Our target is a MIP18 family-like domain-containing protein.

Target sequence: MSEASSAIHRTVARTLRKRKDPHGKSITDPAVLKGVEIDDAGIVELWIRPSNPHCPCCLDDLIDLRGVLKKQRGILACHIEVVGIPQSDRWTAAVNE

Starting nanobody, numbered sequentially along the chain: QVQLQESGGGLVQPGGSLRLSCAASGFTVRDSILSWVRQAPGEGREWVSYIFRGSSSTYYADSVKGRFTIARDNVKNTLYLLMDSLKSDDTAVYYCARSNFIGPGSGIRFANPVWGQGTQVTVSS

Folding the sequences together gives this model.
């Protein structure tokens, strides 16, 4: 693991550890966070199942989360793959606009 | 063995166009996160574009948005970068890269990308 990858890891872990969704559920709950992958190119991918698939606030929260991560030093691109809900591909497209 | 080989670079005048190719072996481009990264002499790496697996969501750096298009051909197992309206600032070695992401799983996972060897693009009058 490179020094750059270690810094990105710490930043992503810190950001996620502090964050709750709009319904008070921790983003790091295994029911919500299905995975995180990071590479040396600075690409970050998160795999998230929203706690409420019918709530616009959950969509807005994921848009905000991606925005927060994209601003971090060393992160060149952030993609959130929405999984485990109806119309997850529409959510994924909306979040990653 | 996972390998990436870029081609299609060359010398072009400002305003010109090029298509870069990245031939992939040892994996399927359809199922991969792929990117183009460039490096000008004396500069750090600059992310140019990437394309995600499945829905093929695409992203572009602001410096190339509207001029460059990333695309893949699943039949030829090849990634492309279509470059239009080229400027002198686009002069660089262009690399394709494959993220070694394996999908959902517990924890935060690190995976070093596989890099191609690069192809030179020179935009000069």
């Amino acid at each position: 693991m490179s020094e750059a990858s270690s810094a990105i890891h710490r930043t992503v872990a810190r950001t996620l550890r502090k964050r709750k969704d709009p319904h008070g559920k921790s983003i790091t709950d295994p029911a919500v966070l299905k995975g995180v992958e990071i590479d040396d190119a600075g690409i970050v991918e998160l795999w998230i199942r929203p706690s409420n698939p019918h709530c616009p606030c959950c969509l807005d929260d994921l848009i905000d989360l991606r925005g927060v991560l994209k601003k971090q030093r060393g992160i060149l691109a952030c993609h959130i793959e929405v999984v485990g809900i109806p119309q997850s591909d529409r959510w994924t497209a909306a979040v990653n606009e | 063995q996972v390998q990436l080989q870029e081609s299609g670079g060359g010398l072009v005048q400002p305003g010109g166009s090029l298509r870069l190719s990245c031939a992939a072996s040892g994996f399927t481009v359809r199922d991969s996160i792929l990117s183009w990264v460039r490096q000008a002499p004396g500069e750090g790496r600059e992310w140019v574009s990437y394309i995600f697996r499945g829905s093929s969501s695409t992203y572009y750096a602001d410096s190339v948005k509207g001029r460059f298009t990333i695309a893949r051909d699943n039949v030829k197992n090849t990634l492309y970068l279509l470059m239009d309206s080229l400027k002198s600032d686009d002069t660089a070695v262009y690399y394709c890269a494959r993220s070694n992401f394996i999908g959902p799983g517990s924890g935060i996972r690190f995976a070093n990308p596989v890099w191609g060897q690069g192809t030179q693009v020179t935009v000069s009058s």

Every structure and effect we discuss comes from comparing computed predictions, not from measurement.

## Mutant 1: F52Y+I102K

We can label F52Y+I102K as predicted to enhance affinity. In the binder's CDR2, Y52 still rests against target H79 but no longer against E45. In CDR3, K102 keeps the backbone hydrogen bond to target E37, and its positive charge may suit that acidic neighbor. We can't separate the two mutations, and both enter our template, the best design so far.

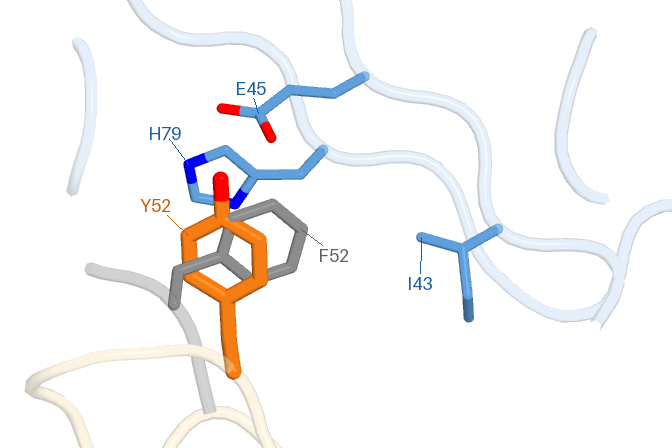
F52Y near target I43, E45 and H79, with the old side chain gray, the new one orange and target residues blue. Each close-up shows one of several predicted models, with close polar atoms joined by dashes; the text counts only contacts that most of the models share.

## Mutant 2: I33L+Y52F+R109I

I33L+Y52F+R109I in the binder is expected to lower affinity sharply. In the template, I33 touches target I43, Y52 touches H79, and R109 makes a salt bridge to E37 and backbone hydrogen bonds to V36 and I38. Losing that charge may matter, but the mutant cannot be placed reliably, so we have no new contacts to check.

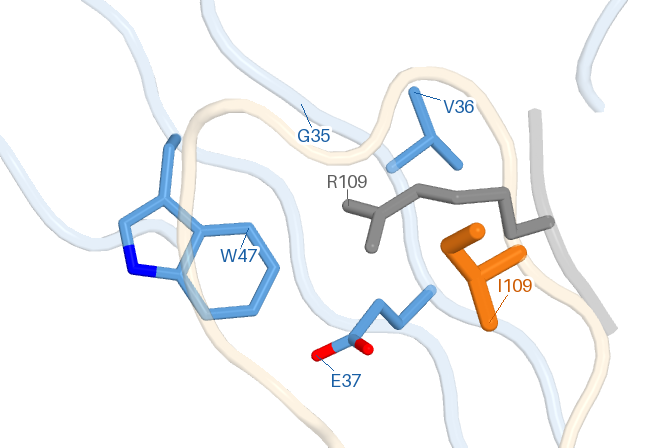
R109I beside target V36 and E37.

## Mutant 3: S99N+G103D+R109N

S99N+G103D+R109N greatly weakens predicted binding. The template's S99 hydrogen-bonds to target D39, while G103 and R109 both engage E37. No dependable complex emerges. Adding an acid and removing a base beside a glutamate could plausibly create repulsion.

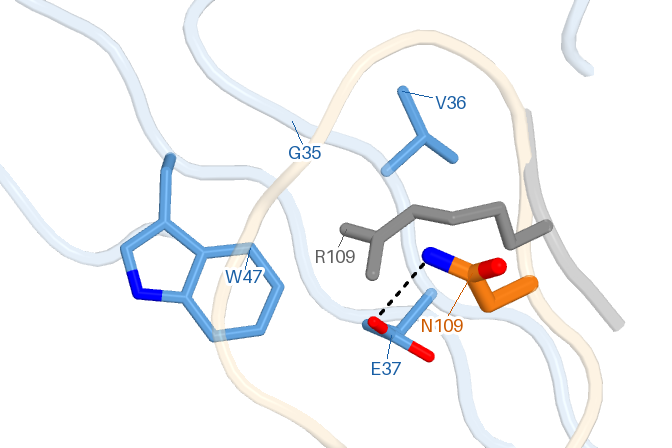
R109N with target G35, V36 and E37.

## Mutant 4: Y52T+I108M

Swap in Y52T+I108M and we get a weaker predicted binder. The short T52 hardly reaches target H79, where tyrosine made good contact. M108 keeps isoleucine's contacts with target H9, V12, A13 and V36, and adds I38. That points toward the missing ring, though methionine's flexibility could also cost something.

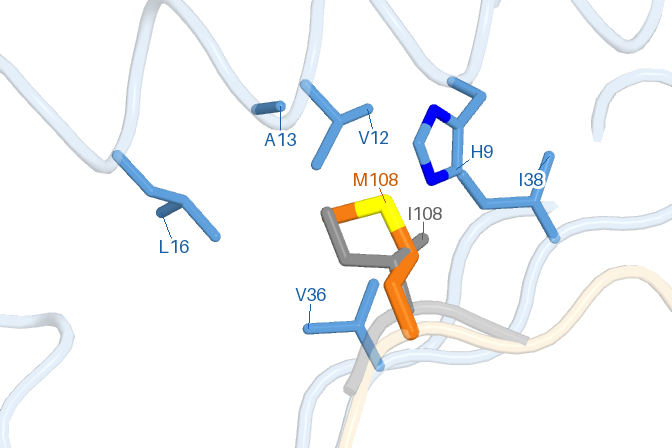
I108M among target H9, V12, A13, V36 and I38.

## Mutant 5: I33Y+F101N

Note that I33Y+F101N is expected to weaken the complex severely. The template's F101 lies across target E37, I38, D39, I43 and E45, and its I33 also meets I43. The mutant's position is uncertain, so lost coverage from asparagine and crowding from tyrosine both remain guesses.

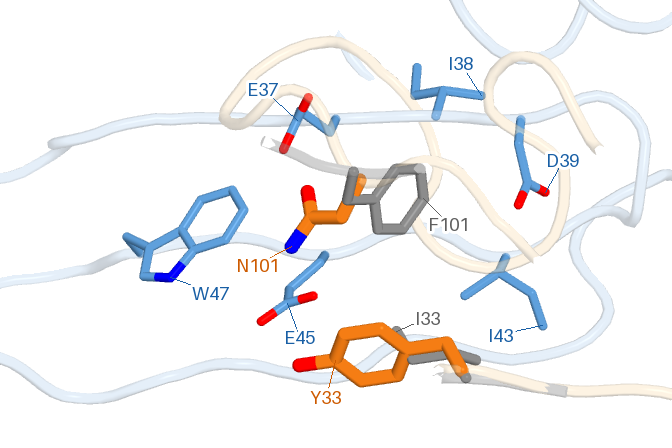
I33Y+F101N laid onto the template's pose, near target E37, D39, I43 and E45.

## Mutant 6: Y52R+F110L

The prediction for Y52R+F110L is roughly affinity-neutral. R52 keeps the contact with target H79, adds a hydrogen bond to it, and forms salt bridges with E45 and E81. Meanwhile, L110 holds on to target I38 and gains H9, but gives up M1, S5, D39 and D40. Perhaps gains and losses cancel. The template stays.

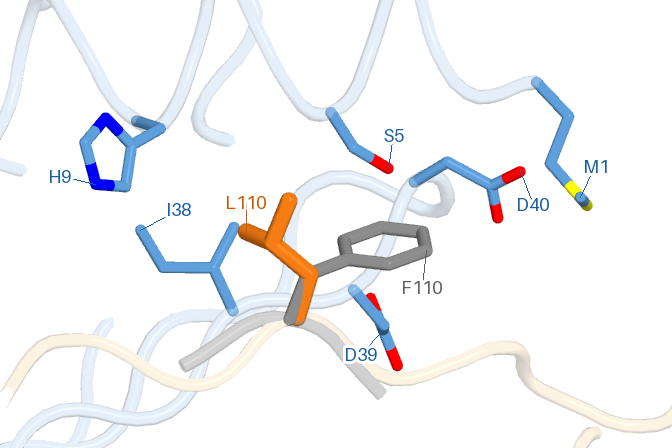
F110L near target M1, S5, H9 and I38.

## Mutant 7: Y52F+K102L+R109V

Putting Y52F+K102L+R109V in the binder is expected to cut affinity substantially. We remove a hydroxyl near target H79 and two positive charges from residues that contact target E37. Poorer charge matching is a reasonable suspicion, but there is no trustworthy structure to confirm it.

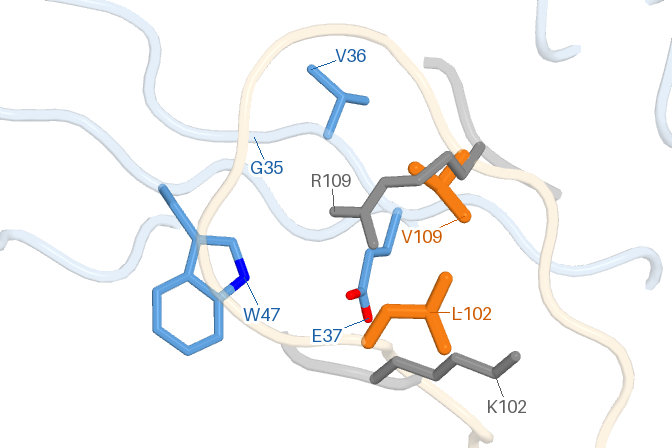
K102L+R109V around target V36, E37 and W47.

## Mutant 8: K102D+F110Y

K102D+F110Y weakens modelled binding. D102 preserves the backbone hydrogen bond to target E37, but now sets one negative charge beside another, which is probably unfavorable. Y110 retains target M1, S5 and I38 while losing D39 and D40, so either mutation could contribute.

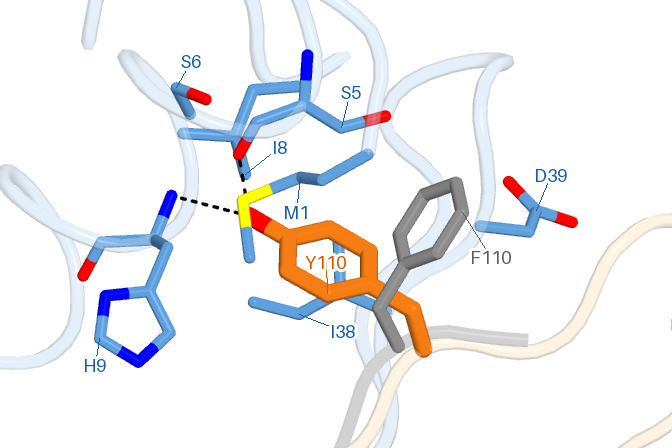
F110Y near target M1, S5, I38 and D39.

## Mutant 9: R109I+F110Y

With R109I+F110Y, the nanobody ends up a far weaker predicted binder. I109 keeps the backbone bonds to target V36 and I38 but loses the E37 salt bridge. Y110 leaves target I38, D39 and D40 and hydrogen-bonds to H9, while binder I108 slips off V12 and A13. Every mutant replacing R109 has fallen steeply, suggesting its side chain matters, although it never changes alone.

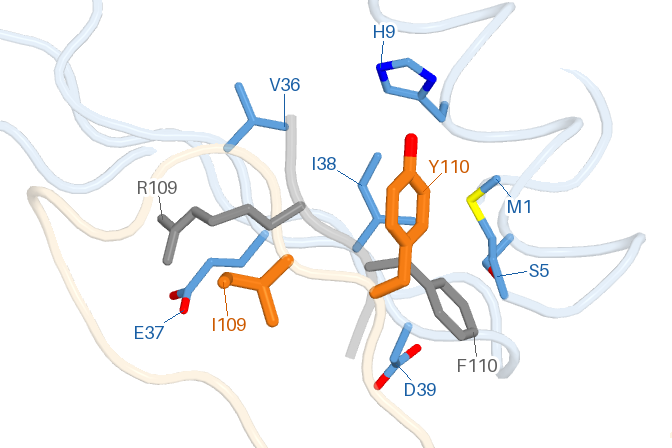
R109I+F110Y with target H9, V36, E37 and I38.

## Mutant 10: R53Y+I108F

We expect R53Y+I108F to weaken the complex. Binder R53 forms a salt bridge with target E45, whereas Y53 finds no lasting partner. F108 occupies isoleucine's patch and adds target I38. Nearby, binder G107 gains a backbone bond to V36, and P104 loses contact with K34. The lost bridge or the loop's adjustment could be responsible.

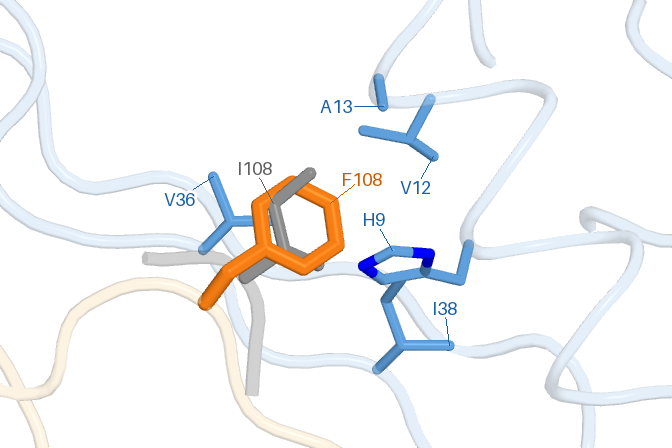
I108F against target H9, V12, A13, V36 and I38.

## Mutant 11: S99R+F101S+F110I

S99R+F101S+F110I comes out as affinity-enhancing in the prediction. Where S99 only hydrogen-bonds to target D39, R99 forms salt bridges with E37, D39 and E45 and bonds to the backbone of E37 and I43. S101 trades phenylalanine's broad packing for a hydrogen bond to target E37, and I110 keeps just M1 and I38. Binder R109 and P113 stop packing against E37 and D39, respectively.

Plausibly, shrinking binder position 101 lets arginine reach the acidic patch that the ring covered. All three mutations join the template.

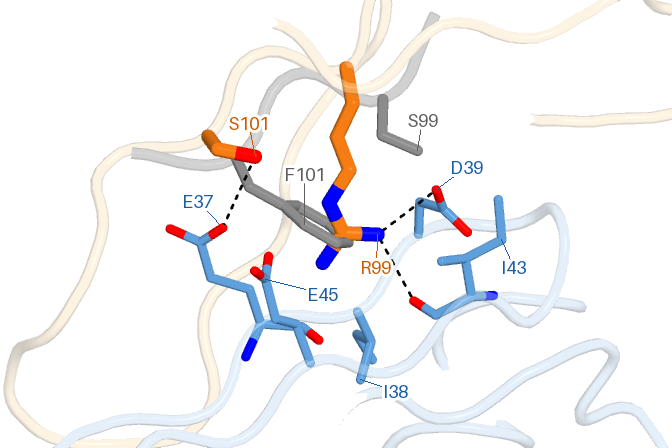
S99R+F101S facing target E37, D39, I43 and E45.

## Mutant 12: R53Y+S101H+A111K

R53Y+S101H+A111K in the binder is expected to lower affinity drastically. It removes R53's salt bridge to target E45 and enlarges two small residues: S101, bonded to target E37, and A111, whose backbone pairs with I38. Crowding is possible, but without a credible pose we can't assign the cause.

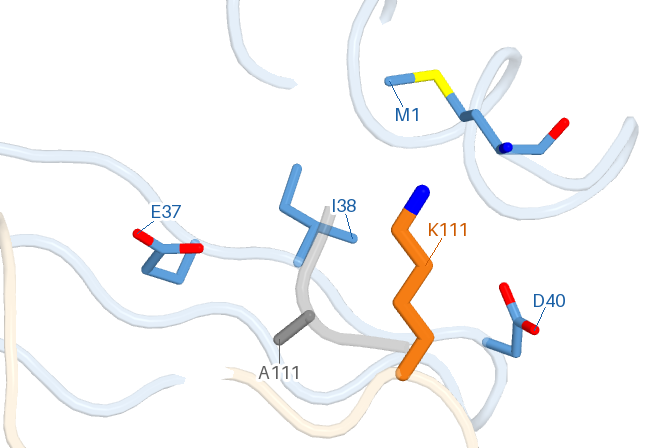
A111K near target M1, E37, I38 and D40.

## Mutant 13: R99Y+P104G

R99Y+P104G weakens computed binding by a wide margin. Y99 offers only a hydrogen bond to target D39 in place of arginine's network. G104 exchanges proline's packing against target K34 and W47 for a backbone bond to K34. Binder R53 also loses its bridge to E45, so the acidic patch appears much less well matched.

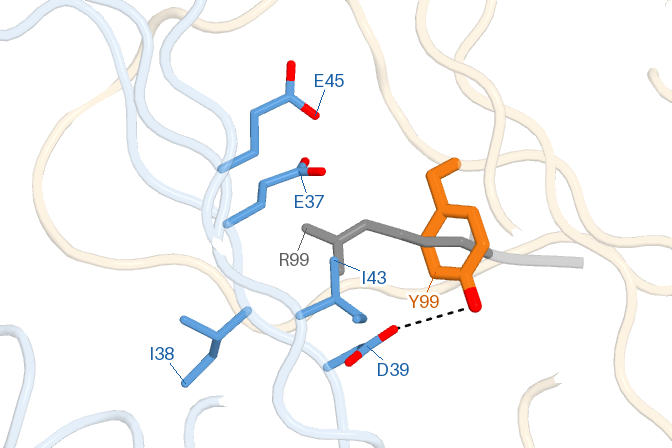
R99Y beside target E37, D39 and E45.

## Mutant 14: S57D+P113Y

Bring in S57D+P113Y and we have a stronger predicted binder. Neither position has a stable contact in the template. Now D57 hydrogen-bonds to target H79, and Y113 lies against D39 and hydrogen-bonds to it. Binder Y52 also switches its hydrogen bond from the H79 backbone to E45. Either mutation may help by extending the interface, and we carry both forward.

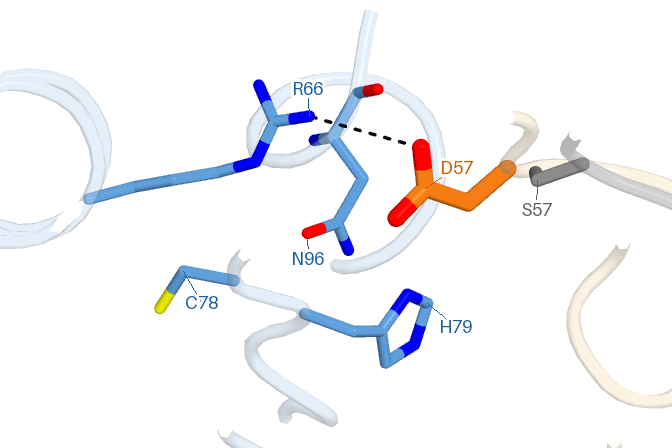
S57D near target R66, H79 and N96.

## Mutant 15: R99N+G103V

Notice that R99N+G103V is expected to destabilize the complex greatly. Asparagine is short and neutral, so it cannot reproduce R99's salt bridges. Valine adds bulk where G103 just grazes target E37 and W47. Both are plausible costs, though the mutant's binding mode is unresolved.

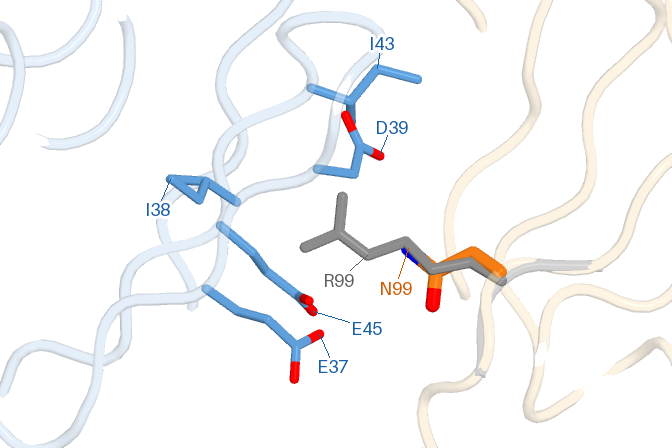
R99N laid onto the template's pose, beside target E37, D39 and E45.

## Mutant 16: Y52F+G107D

We mark Y52F+G107D as predicted to reduce affinity. F52 still sits against target E45 and H79, but lacks the hydroxyl that bonds to E45. D107, like glycine, only brushes target V36. Binder R99 also loses its E45 bridge, and I108 its A13 contact. The missing hydroxyl may matter, as may the loss of a flexible glycine.

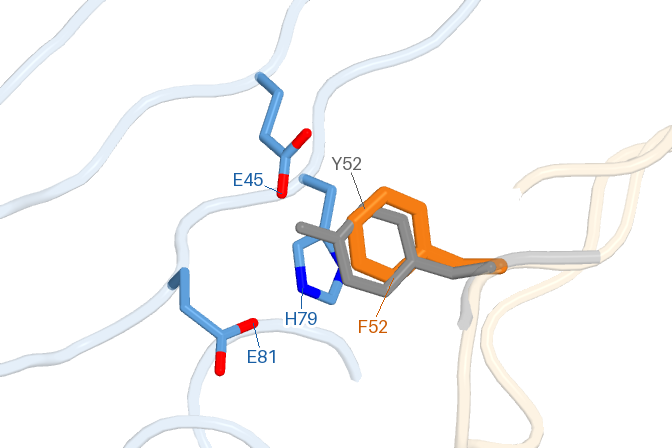
Y52F with target E45, H79 and E81.

## Mutant 17: D57E+Y59F+R99S

D57E+Y59F+R99S is expected to leave the binder with far lower affinity. E57 preserves the hydrogen bond to target H79, and F59 keeps L76 but loses A77. The largest contact change is at S99, which scarcely reaches target D39. A new bond from binder S101 to E45 apparently cannot make up for arginine's lost network.

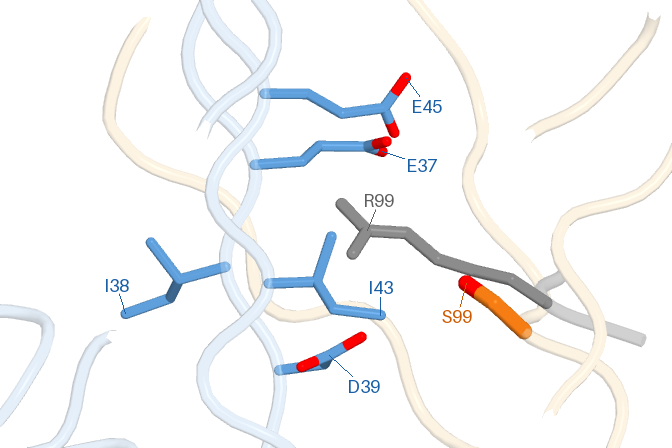
R99S facing target E37, D39, I43 and E45.

## What this target wants

Our best design is mutant 14, which carries F52Y+S57D+S99R+F101S+I102K+F110I+P113Y and is predicted to bind far better than the start, with a confidently modelled interface.

Final sequence: QVQLQESGGGLVQPGGSLRLSCAASGFTVRDSILSWVRQAPGEGREWVSYIYRGSSDTYYADSVKGRFTIARDNVKNTLYLLMDSLKSDDTAVYYCARRNSKGPGSGIRIANYVWGQGTQVTVSS

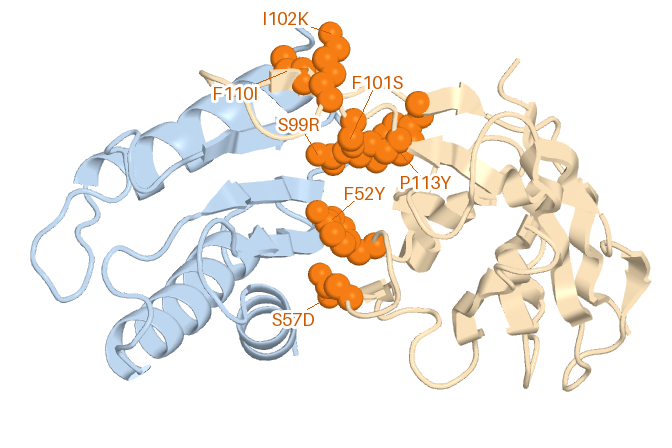
The final complex, with the target pale blue, the binder pale orange and the mutated side chains as orange spheres.

Because mutations always come in groups here, lessons about single positions are inferences. Above all, the predictions favor positive charge facing target E37, D39 and E45: arginine at binder position 99 paired with a small serine at 101, supported by R53 and K102. They also favor keeping R109, although its salt bridge is absent from the final model.

Around that center, the backbones of binder G105, R109 and A111 pair with target K34, V36 and I38. Nonpolar side chains supply packing: binder I108 against the H9, V12 and A13 patch, P104 against target K34 and W47, and I110 against M1 and I38. Toward the edges, the predictions favor hydrogen-bonding side chains, with binder Y52, D57 and Y113 reaching target E45, H79 and D39.

They disfavor mutants that replace the binder's arginines at 53, 99 or 109, put acids beside target E37, or give up the loop's G103, P104 or G107.